# A nanobody against an Aspergillus cyanovirin-N domain protein, one substitution at a time

The starting design is a nanobody that sits with all three of its binding loops against a cyanovirin-N domain-containing protein from Aspergillus. None of these nanobodies has been made or assayed, so every structure and outcome here is a prediction.

Target sequence: MKLISTLIATTLALAASVRAADCTTGLNYCSGVLDDVDPRYNAIMRNLIIQRNGNNWWTDISDTPDNYLWHCESGGGLSIVRGCNYGCVNAGAGSSDYCRWQS

Starting nanobody: EVQLVESGGGLVQPGGSLRLSCAASGFTFSRYNMGWFRQAPGQEREFVALIVNIGGPTDYEDSAKGRFTISRDNAKNTVYLQMNSLKPEDTGVYFCAAVRYYTTDRSFFKYWGQGTQVTVSS

Modelled complex:
């Protein structure tokens, strides 16, 4: 039956999706750490910046996810914690990331 | 395909200078912090310098401070290491590396070059 072959291919696709990961609710994250967790967070971060600051030249070029510290919300969402202009430090698994204050 | 290609290494006398370059392709260079690491024979890769993508803050290992300068040119997708007052202890293979957050720990860097040899001897 050709349908059995289609089901096997669907099973392989589901096995690949087991690798999808969510951020840990309640922790703060650098944009690059969220990208490592799952690339879908890039679009989520971009959309939140657009909601906050509009879709314009500034948000296209200069106001990027890398400018912010991010908070992981329940249900796989994100919120902005604050601006992060001197580098964002990965504090390691299980700990909130943080902004460097100054160089 | 991501590539980091180092150049500018060579043989130099103590007290001399070299300028290393690292040309990047296959990723959005302006979104990455860039670093240099050094590996002497029989040793681990050790942090040398880092430049942050936003605002350009820099960080250096202790022996490099005042002698080495990391810089970047986002228009050319290139990071540089100007090395002055070179010492025999600076001898090793220098690797360019990229990561999307601040760290000096080599295990977190995502992309690596193949390295360029620097030899400081009389």
């Amino acid at each position: 039956m050709k349908l059995i072959s289609t089901l096997i291919a669907t099973t392989l696709a589901l096995a690949a999706s087991v690798r999808a990961a969510d951020c840990t609710t309640g922790l703060n994250y650098c944009s690059g750490v969220l990208d490592d967790v799952d690339p879908r967070y890039n679009a989520i971060m971009r959309n939140l910046i657009i909601q906050r600051n509009g879709n314009n030249w500034w948000t296209d070029i200069s106001d990027t996810p890398d400018n912010y510290l991010w908070h992981c919300e329940s249900g796989g969402g994100l919120s902005i914690v604050r601006g992060c202009n001197y580098g964002c430090v990965n504090a390691g698994a299980g700990s909130s990331d943080y902004c460097r204050w100054q160089s | 395909e991501v590539q980091l290609v180092e150049s500018g290494g060579g043989l130099v006398q103590p007290g001399g200078s070299l300028r290393l370059s690292c040309a990047a392709s296959g990723f959005t260079f302006s979104r990455y912090n860039m670093g240099w690491f050094r590996q002497a024979p029989g040793q681990e890769r050790e942090f040398v310098a880092l430049i942050v993508n936003i605002g350009g803050p820099t960080d250096y290992e202790d022996s490099a401070k005042g002698r080495f300068t990391i810089s970047r040119d986002n228009a050319k997708n290139t990071v540089y290491l100007q090395m002055n007052s070179l010492k025999p202890e600076d001898t090793g293979v220098y690797f360019c590396a990229a990561v999307r957050y601040y760290t000096t720990d080599r295990s977190f860097f995502k992309y690596w070059g193949q390295g360029t040899q620097v030899t400081v001897s009389s």

Residues are numbered sequentially along each chain, without an antibody numbering scheme. The binder's R31 (CDR1), N53 and I54 (CDR2), and R100 (CDR3) gather around D66, in a helical part of the target. Further along CDR3, Y101 lies against target C30, G32, V33 and N90, while Y102 meets the target loop carrying C88 and V89. The target has an R100 of its own, also touching binder Y102.

Each step makes one substitution in the incumbent, the best binder design so far, and is judged against it.

## I54H

Can histidine replace I54, which rests against target D66, N67 and N85? The variant is predicted to bind worse and has no reliable pose. A polar ring may suit this spot less well than an aliphatic side chain.

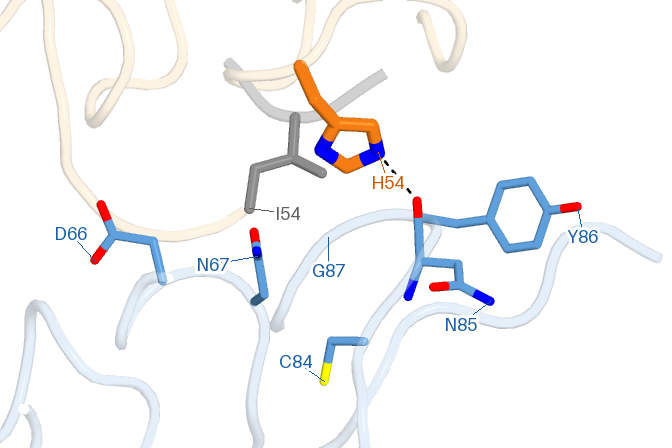
I54H near target D66, N67 and N85, with the old side chain gray, the new one orange and target residues blue. Throughout, dashed lines are the polar contacts of just the one model drawn; only those that persist from model to model count as bonds in the text.

## R31Y

Binder R31 lies against target D66 and forms a salt bridge with it. What happens with tyrosine there? Predicted binding is weaker, and the binder's placement is uncertain. Tyrosine can donate a hydrogen bond, but probably cannot make up for the missing positive charge.

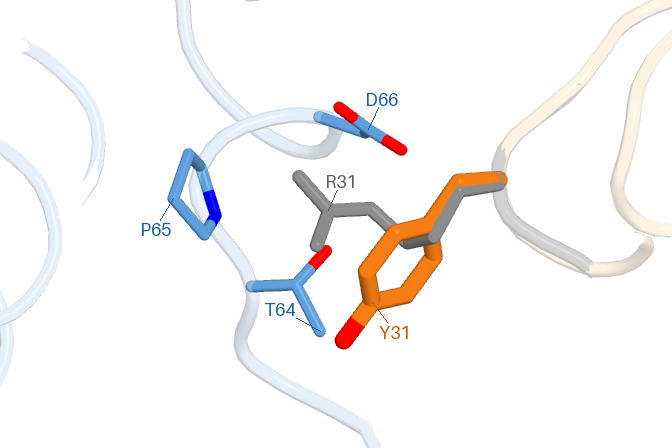
R31Y laid onto the incumbent's pose, beside target T64, P65 and D66.

## R31E

What if the arginine paired with target D66 becomes glutamate? This is computed to be unfavorable. No dependable pose emerges, though the likely cause is that an attraction to the aspartate becomes a repulsion.

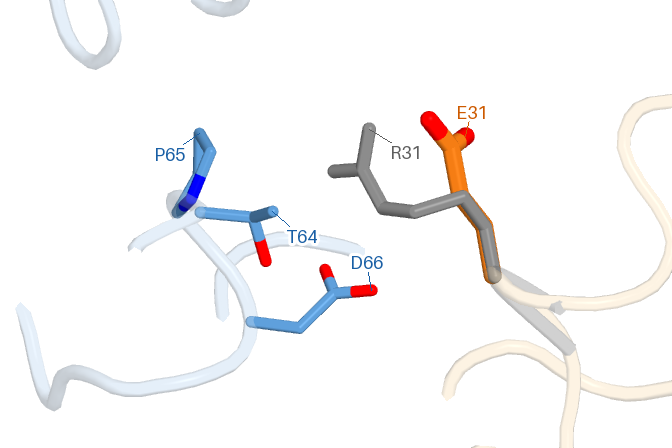
R31E overlaid on the incumbent's pose near target P65 and D66.

## R31F

Could phenylalanine take over from R31 against target D66? The result is a poorer predicted binder, with unresolved contacts. A nonpolar ring offers a carboxylate neither an opposite charge nor a conventional hydrogen bond, which may account for the loss.

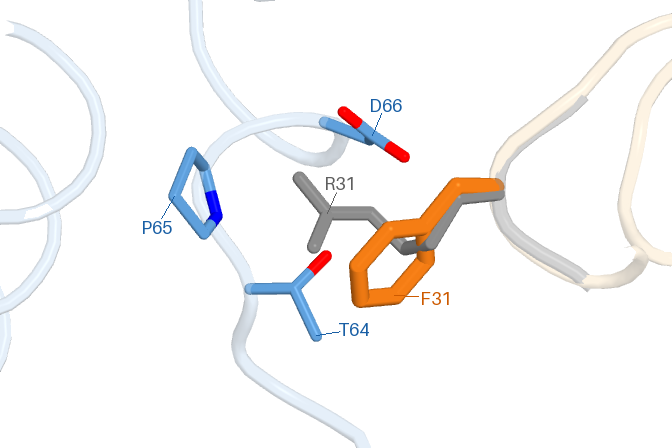
R31F superimposed on the incumbent's pose, with target T64, P65 and D66.

## Y101N

In CDR3, Y101 covers target C30, G32, V33 and N90. How does asparagine fare in its place? It brings a predicted loss, and the complex has no clear arrangement. The small amide presumably covers too little of this partly nonpolar patch.

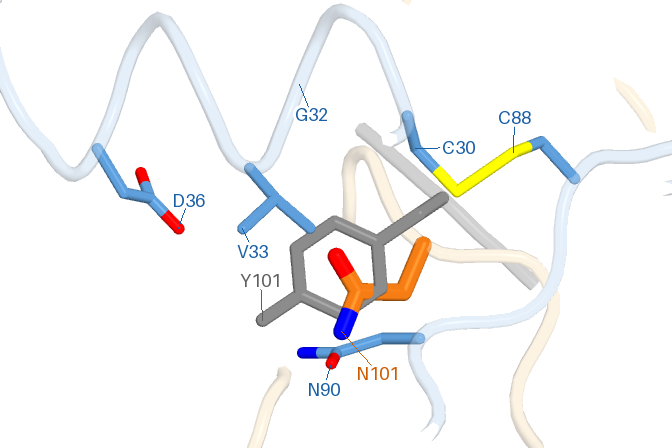
Y101N laid onto the incumbent's pose among target C30, G32, V33 and N90.

## K110R

Binder K110, in CDR3, only grazes target D35 and D36. Does arginine make a difference? The variant is predicted to bind worse and cannot be placed with confidence. The charge is conserved, and the faint original contacts do not explain the result.

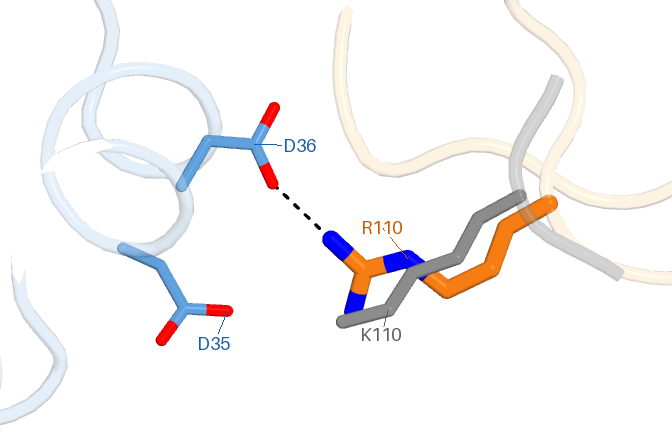
K110R beside target D35 and D36.

## R31N

Can asparagine stand in for R31, the salt bridge partner of target D66? Predicted binding is weaker, with no trustworthy pose. Aromatic, acidic and neutral polar replacements all fall short here, suggesting that a positive charge on a long side chain is what matters.

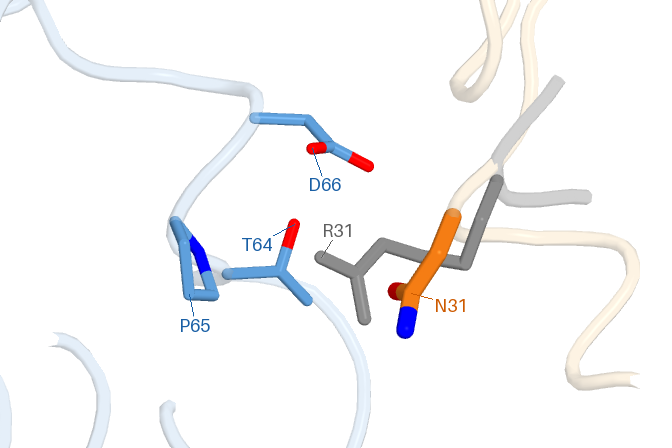
R31N near target T64, P65 and D66.

## R100N

The binder's R100 rests on target G32 and forms salt bridges with D35 and D66. What does asparagine do here? The substitution is computed to be unfavorable and leaves the binding geometry in doubt. A short, neutral side chain is unlikely to link the aspartates as arginine does.

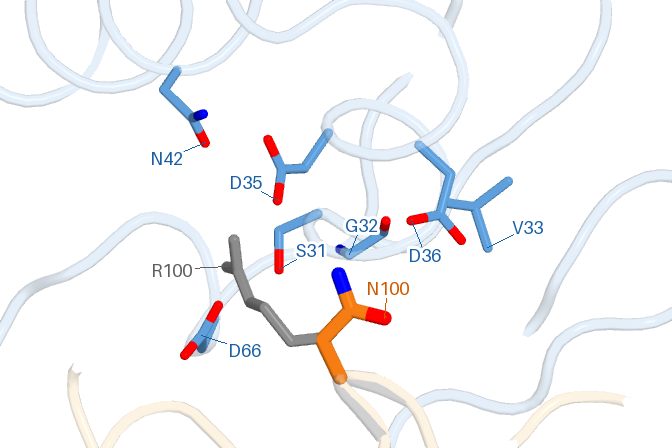
Binder R100N overlaid on the incumbent's pose near target G32, D35 and D66.

## Y101L

How does leucine compare with Y101 against target C30, G32, V33 and N90? It gives a poorer predicted binder with no settled pose, so the starting design remains the incumbent. Hydrophobic character alone seems insufficient without the broad face of a ring.

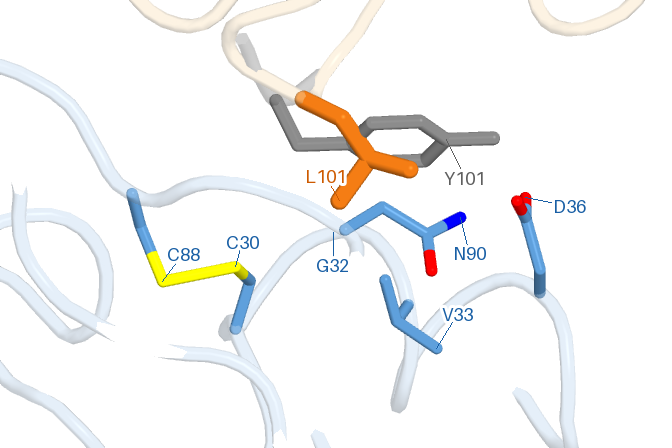
Y101L placed on the incumbent's pose, with target C30, G32, V33 and N90.

## V52L

In CDR2, V52 just brushes target G87 and R100. What follows when it becomes leucine? Predicted binding is far stronger, and V52L is carried forward.

L52 settles against target Y86, while binder P57 loses its contact with that ring. Elsewhere, binder D59 gains a salt bridge to target R100, and binder Y102 now touches target G87. Leucine's extra reach may fill a gap and help both loops seat against the target.

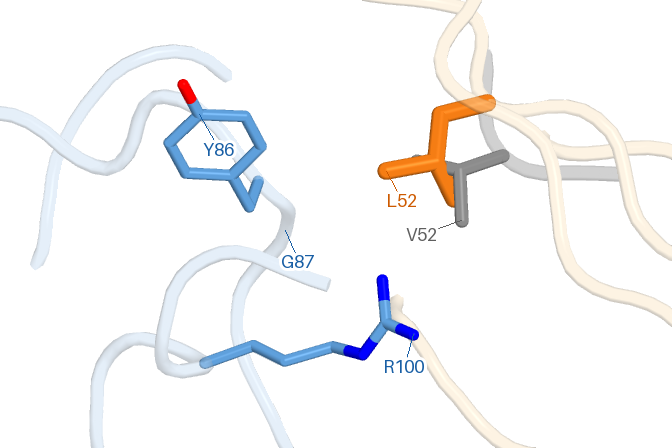
V52L with target Y86, G87 and R100.

## Y102H

Binder Y102 now contacts target G87, V89 and R100, and its backbone hydrogen-bonds to the backbone of target C88. Can histidine do the same job? The outcome is a large predicted loss, with no reliable pose. Histidine could in principle make the same backbone bond, so the larger tyrosine ring is probably what holds this segment in position.

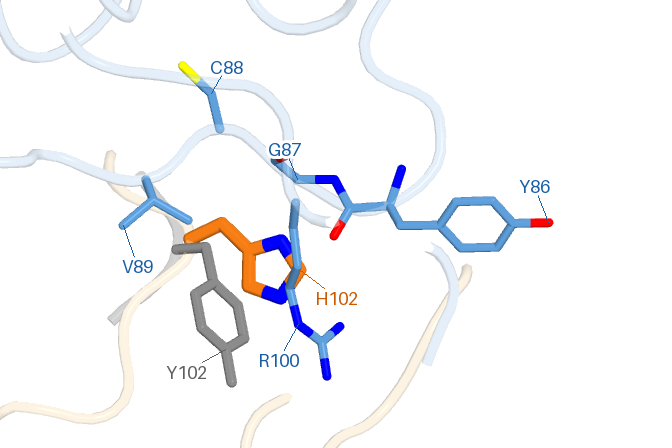
Y102H laid onto the incumbent's pose near target G87, C88, V89 and R100.

## G55R

G55, in CDR2, makes no consistent contact with the target. Does arginine there change anything? The variant is predicted to bind better, and G55R joins V52L in the incumbent.

R55 has no steady partner on the target either, so contacts do not explain the gain. Replacing glycine might stiffen the loop, or the charge might attract the acidic surface from a distance, but both ideas are conjecture.

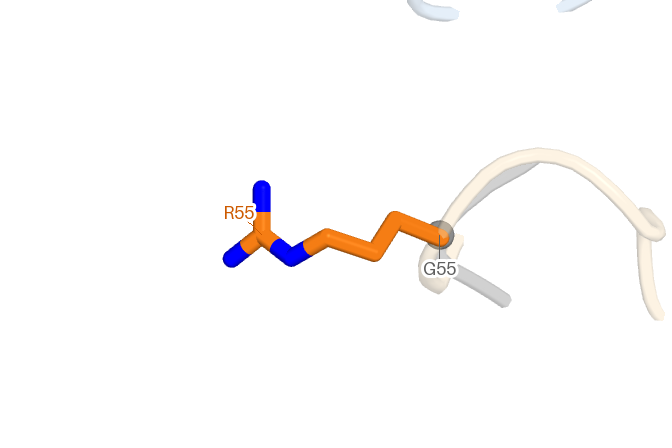
G55R, with no target residue close enough to be drawn.

## Y101W

In the current incumbent, Y101 touches target C30, V33 and N90 and hydrogen-bonds to N90. What does tryptophan make of this site? It yields a predicted gain, and the incumbent becomes V52L/G55R/Y101W.

W101 lies across target C30, G32, V33 and N90, without the hydrogen bond. Its wider aromatic surface plausibly more than repays that loss, especially over a glycine, where a flat ring can approach the backbone closely.

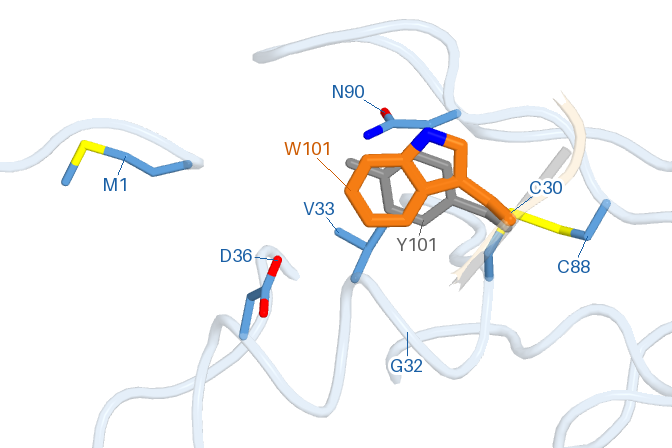
Y101W among target C30, G32, V33 and N90.

## R100Q

Binder R100 still sits on target G32 and pairs with D35 and D66. Can glutamine fill that role? Predicted binding is far weaker, and the binder has no well-defined position. Glutamine is longer than asparagine but equally neutral, so both results point to a need for arginine's charge and reach.

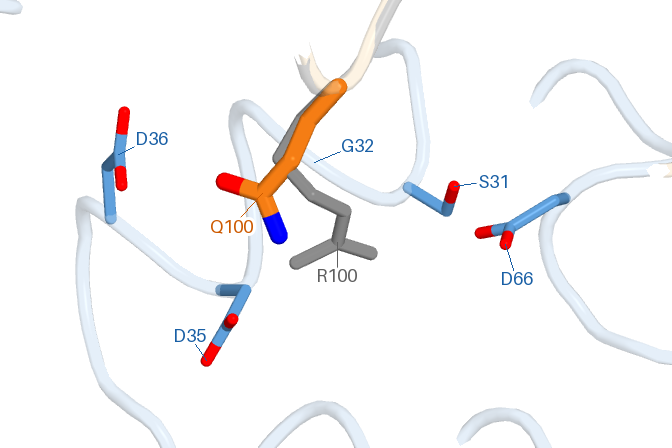
Binder R100Q superimposed on the incumbent's pose near target G32, D35 and D66.

## L52I

At this step, L52 makes only light contact with target Y86 and G87. How does its isomer isoleucine compare? It is computed to be unfavorable, and leucine stays.

I52 does nestle against target Y86, so the contacts offer no explanation. Isoleucine and valine both branch right next to the backbone, a shape this position may accommodate less easily.

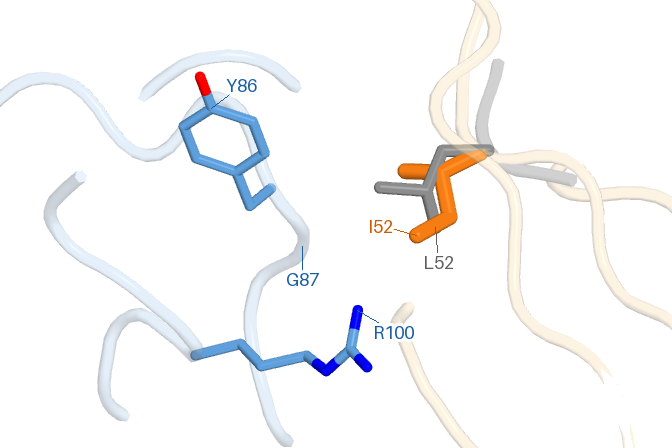
L52I beside target Y86, G87 and R100.

## W101Q

What happens when W101, spread over target C30, G32, V33 and N90, becomes glutamine? The variant is a far poorer predicted binder, and its contacts cannot be assigned. As with asparagine, a polar amide seems unable to replace an aromatic face.

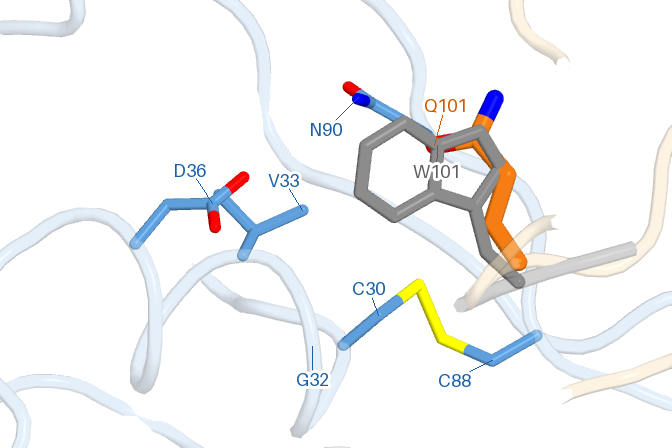
W101Q overlaid on the incumbent's pose, with target C30, G32, V33 and N90.

## I54V

Binder I54 now leans on target D66 and N67. Does trimming it to valine matter? Predicted binding is about the same, and the incumbent keeps isoleucine.

V54 touches the same residues, so the extra carbon appears dispensable. Together with the histidine result, this suggests a preference for a compact aliphatic side chain.

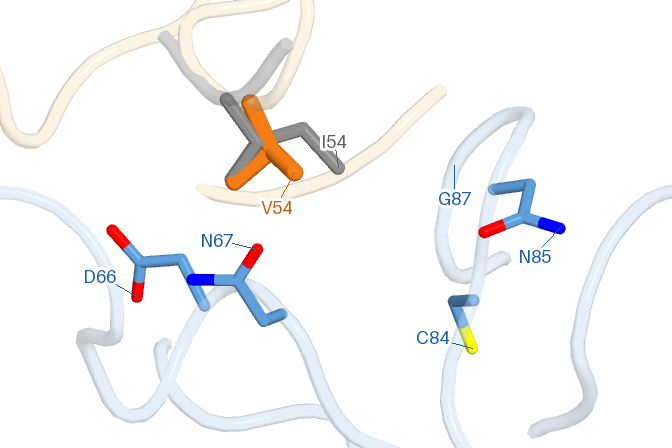
I54V near target D66, N67 and N85.

## Y102E

Binder Y102 retains its backbone bond to target C88 and its contacts with target G87, V89 and R100, and now also hydrogen-bonds to that arginine. How does glutamate fare? It is predicted to bind far worse, with no credible pose. Although glutamate could in principle pair with target R100, that apparently cannot compensate for losing tyrosine's packing.

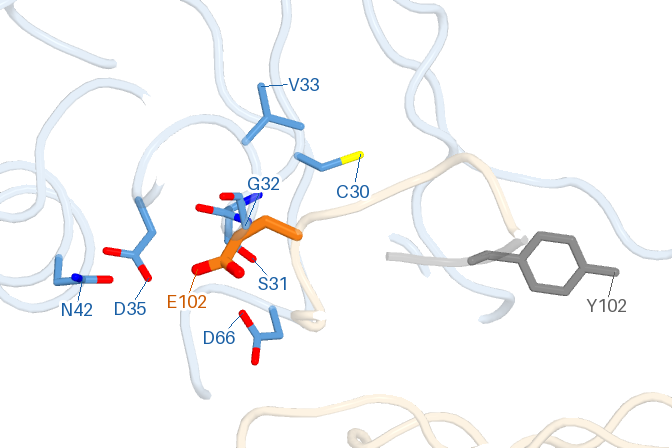
Y102E laid onto the incumbent's pose, with target residues including G32, V33, D35 and D66.

## W101L

Can leucine cover target C30, G32, V33 and N90 in place of W101? The substitution causes a large predicted loss and leaves the pose uncertain. It echoes Y101L, supporting the inference that this patch favors a wide, flat ring over a branched aliphatic group.

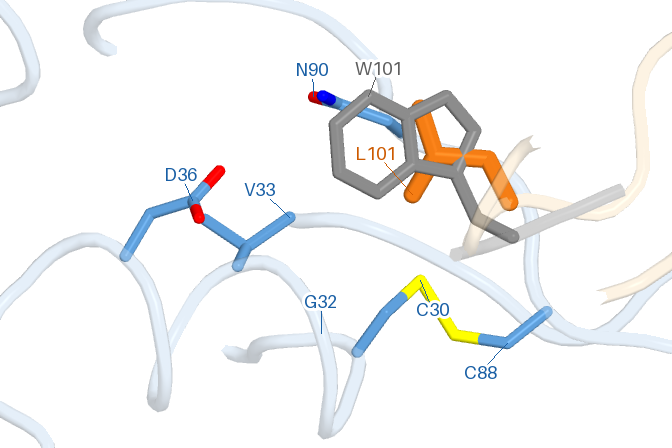
W101L placed on the incumbent's pose near target C30, G32, V33 and N90.

## V52L/G55R/Y101W and what the target favors

The best design in the series is V52L/G55R/Y101W. It is predicted to bind far better than the start, and its interface is modelled with confidence.

Final nanobody: EVQLVESGGGLVQPGGSLRLSCAASGFTFSRYNMGWFRQAPGQEREFVALILNIRGPTDYEDSAKGRFTISRDNAKNTVYLQMNSLKPEDTGVYFCAAVRWYTTDRSFFKYWGQGTQVTVSS

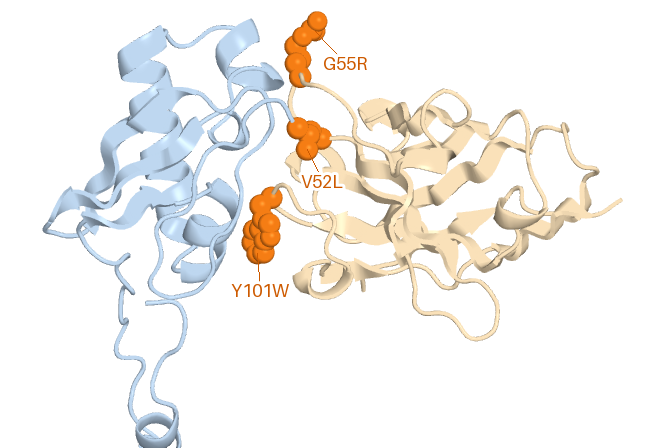
The whole final complex, with the target pale blue, the binder pale orange and the V52L/G55R/Y101W side chains as orange spheres.

The predictions favor a binder that meets the target's aspartates with positive charge: binder R31 against D66, and binder R100 spanning D35 and D66. Binder N53 adds a hydrogen bond to target D66, while binder D59 pairs with the target's R100.

They also favor neighboring aromatic rings in CDR3. Tryptophan ranks above tyrosine at position 101, over target C30, G32, V33 and N90. Tyrosine is preferred at 102, where it lies along target G87, V89 and R100 and bonds backbone to backbone with C88. In CDR2, the preferences are leucine at 52, isoleucine or valine at 54, and arginine over glycine at 55, despite its lack of a steady contact. Binder P57 again rests on target Y86 in the final model.

The predictions argue against neutralizing binder R31 or R100, reversing the charge at 31, putting an amide or leucine at 101, or using histidine or glutamate at 102. Histidine at 54 is also disfavored, and even the conservative substitutions L52I and K110R weaken predicted binding.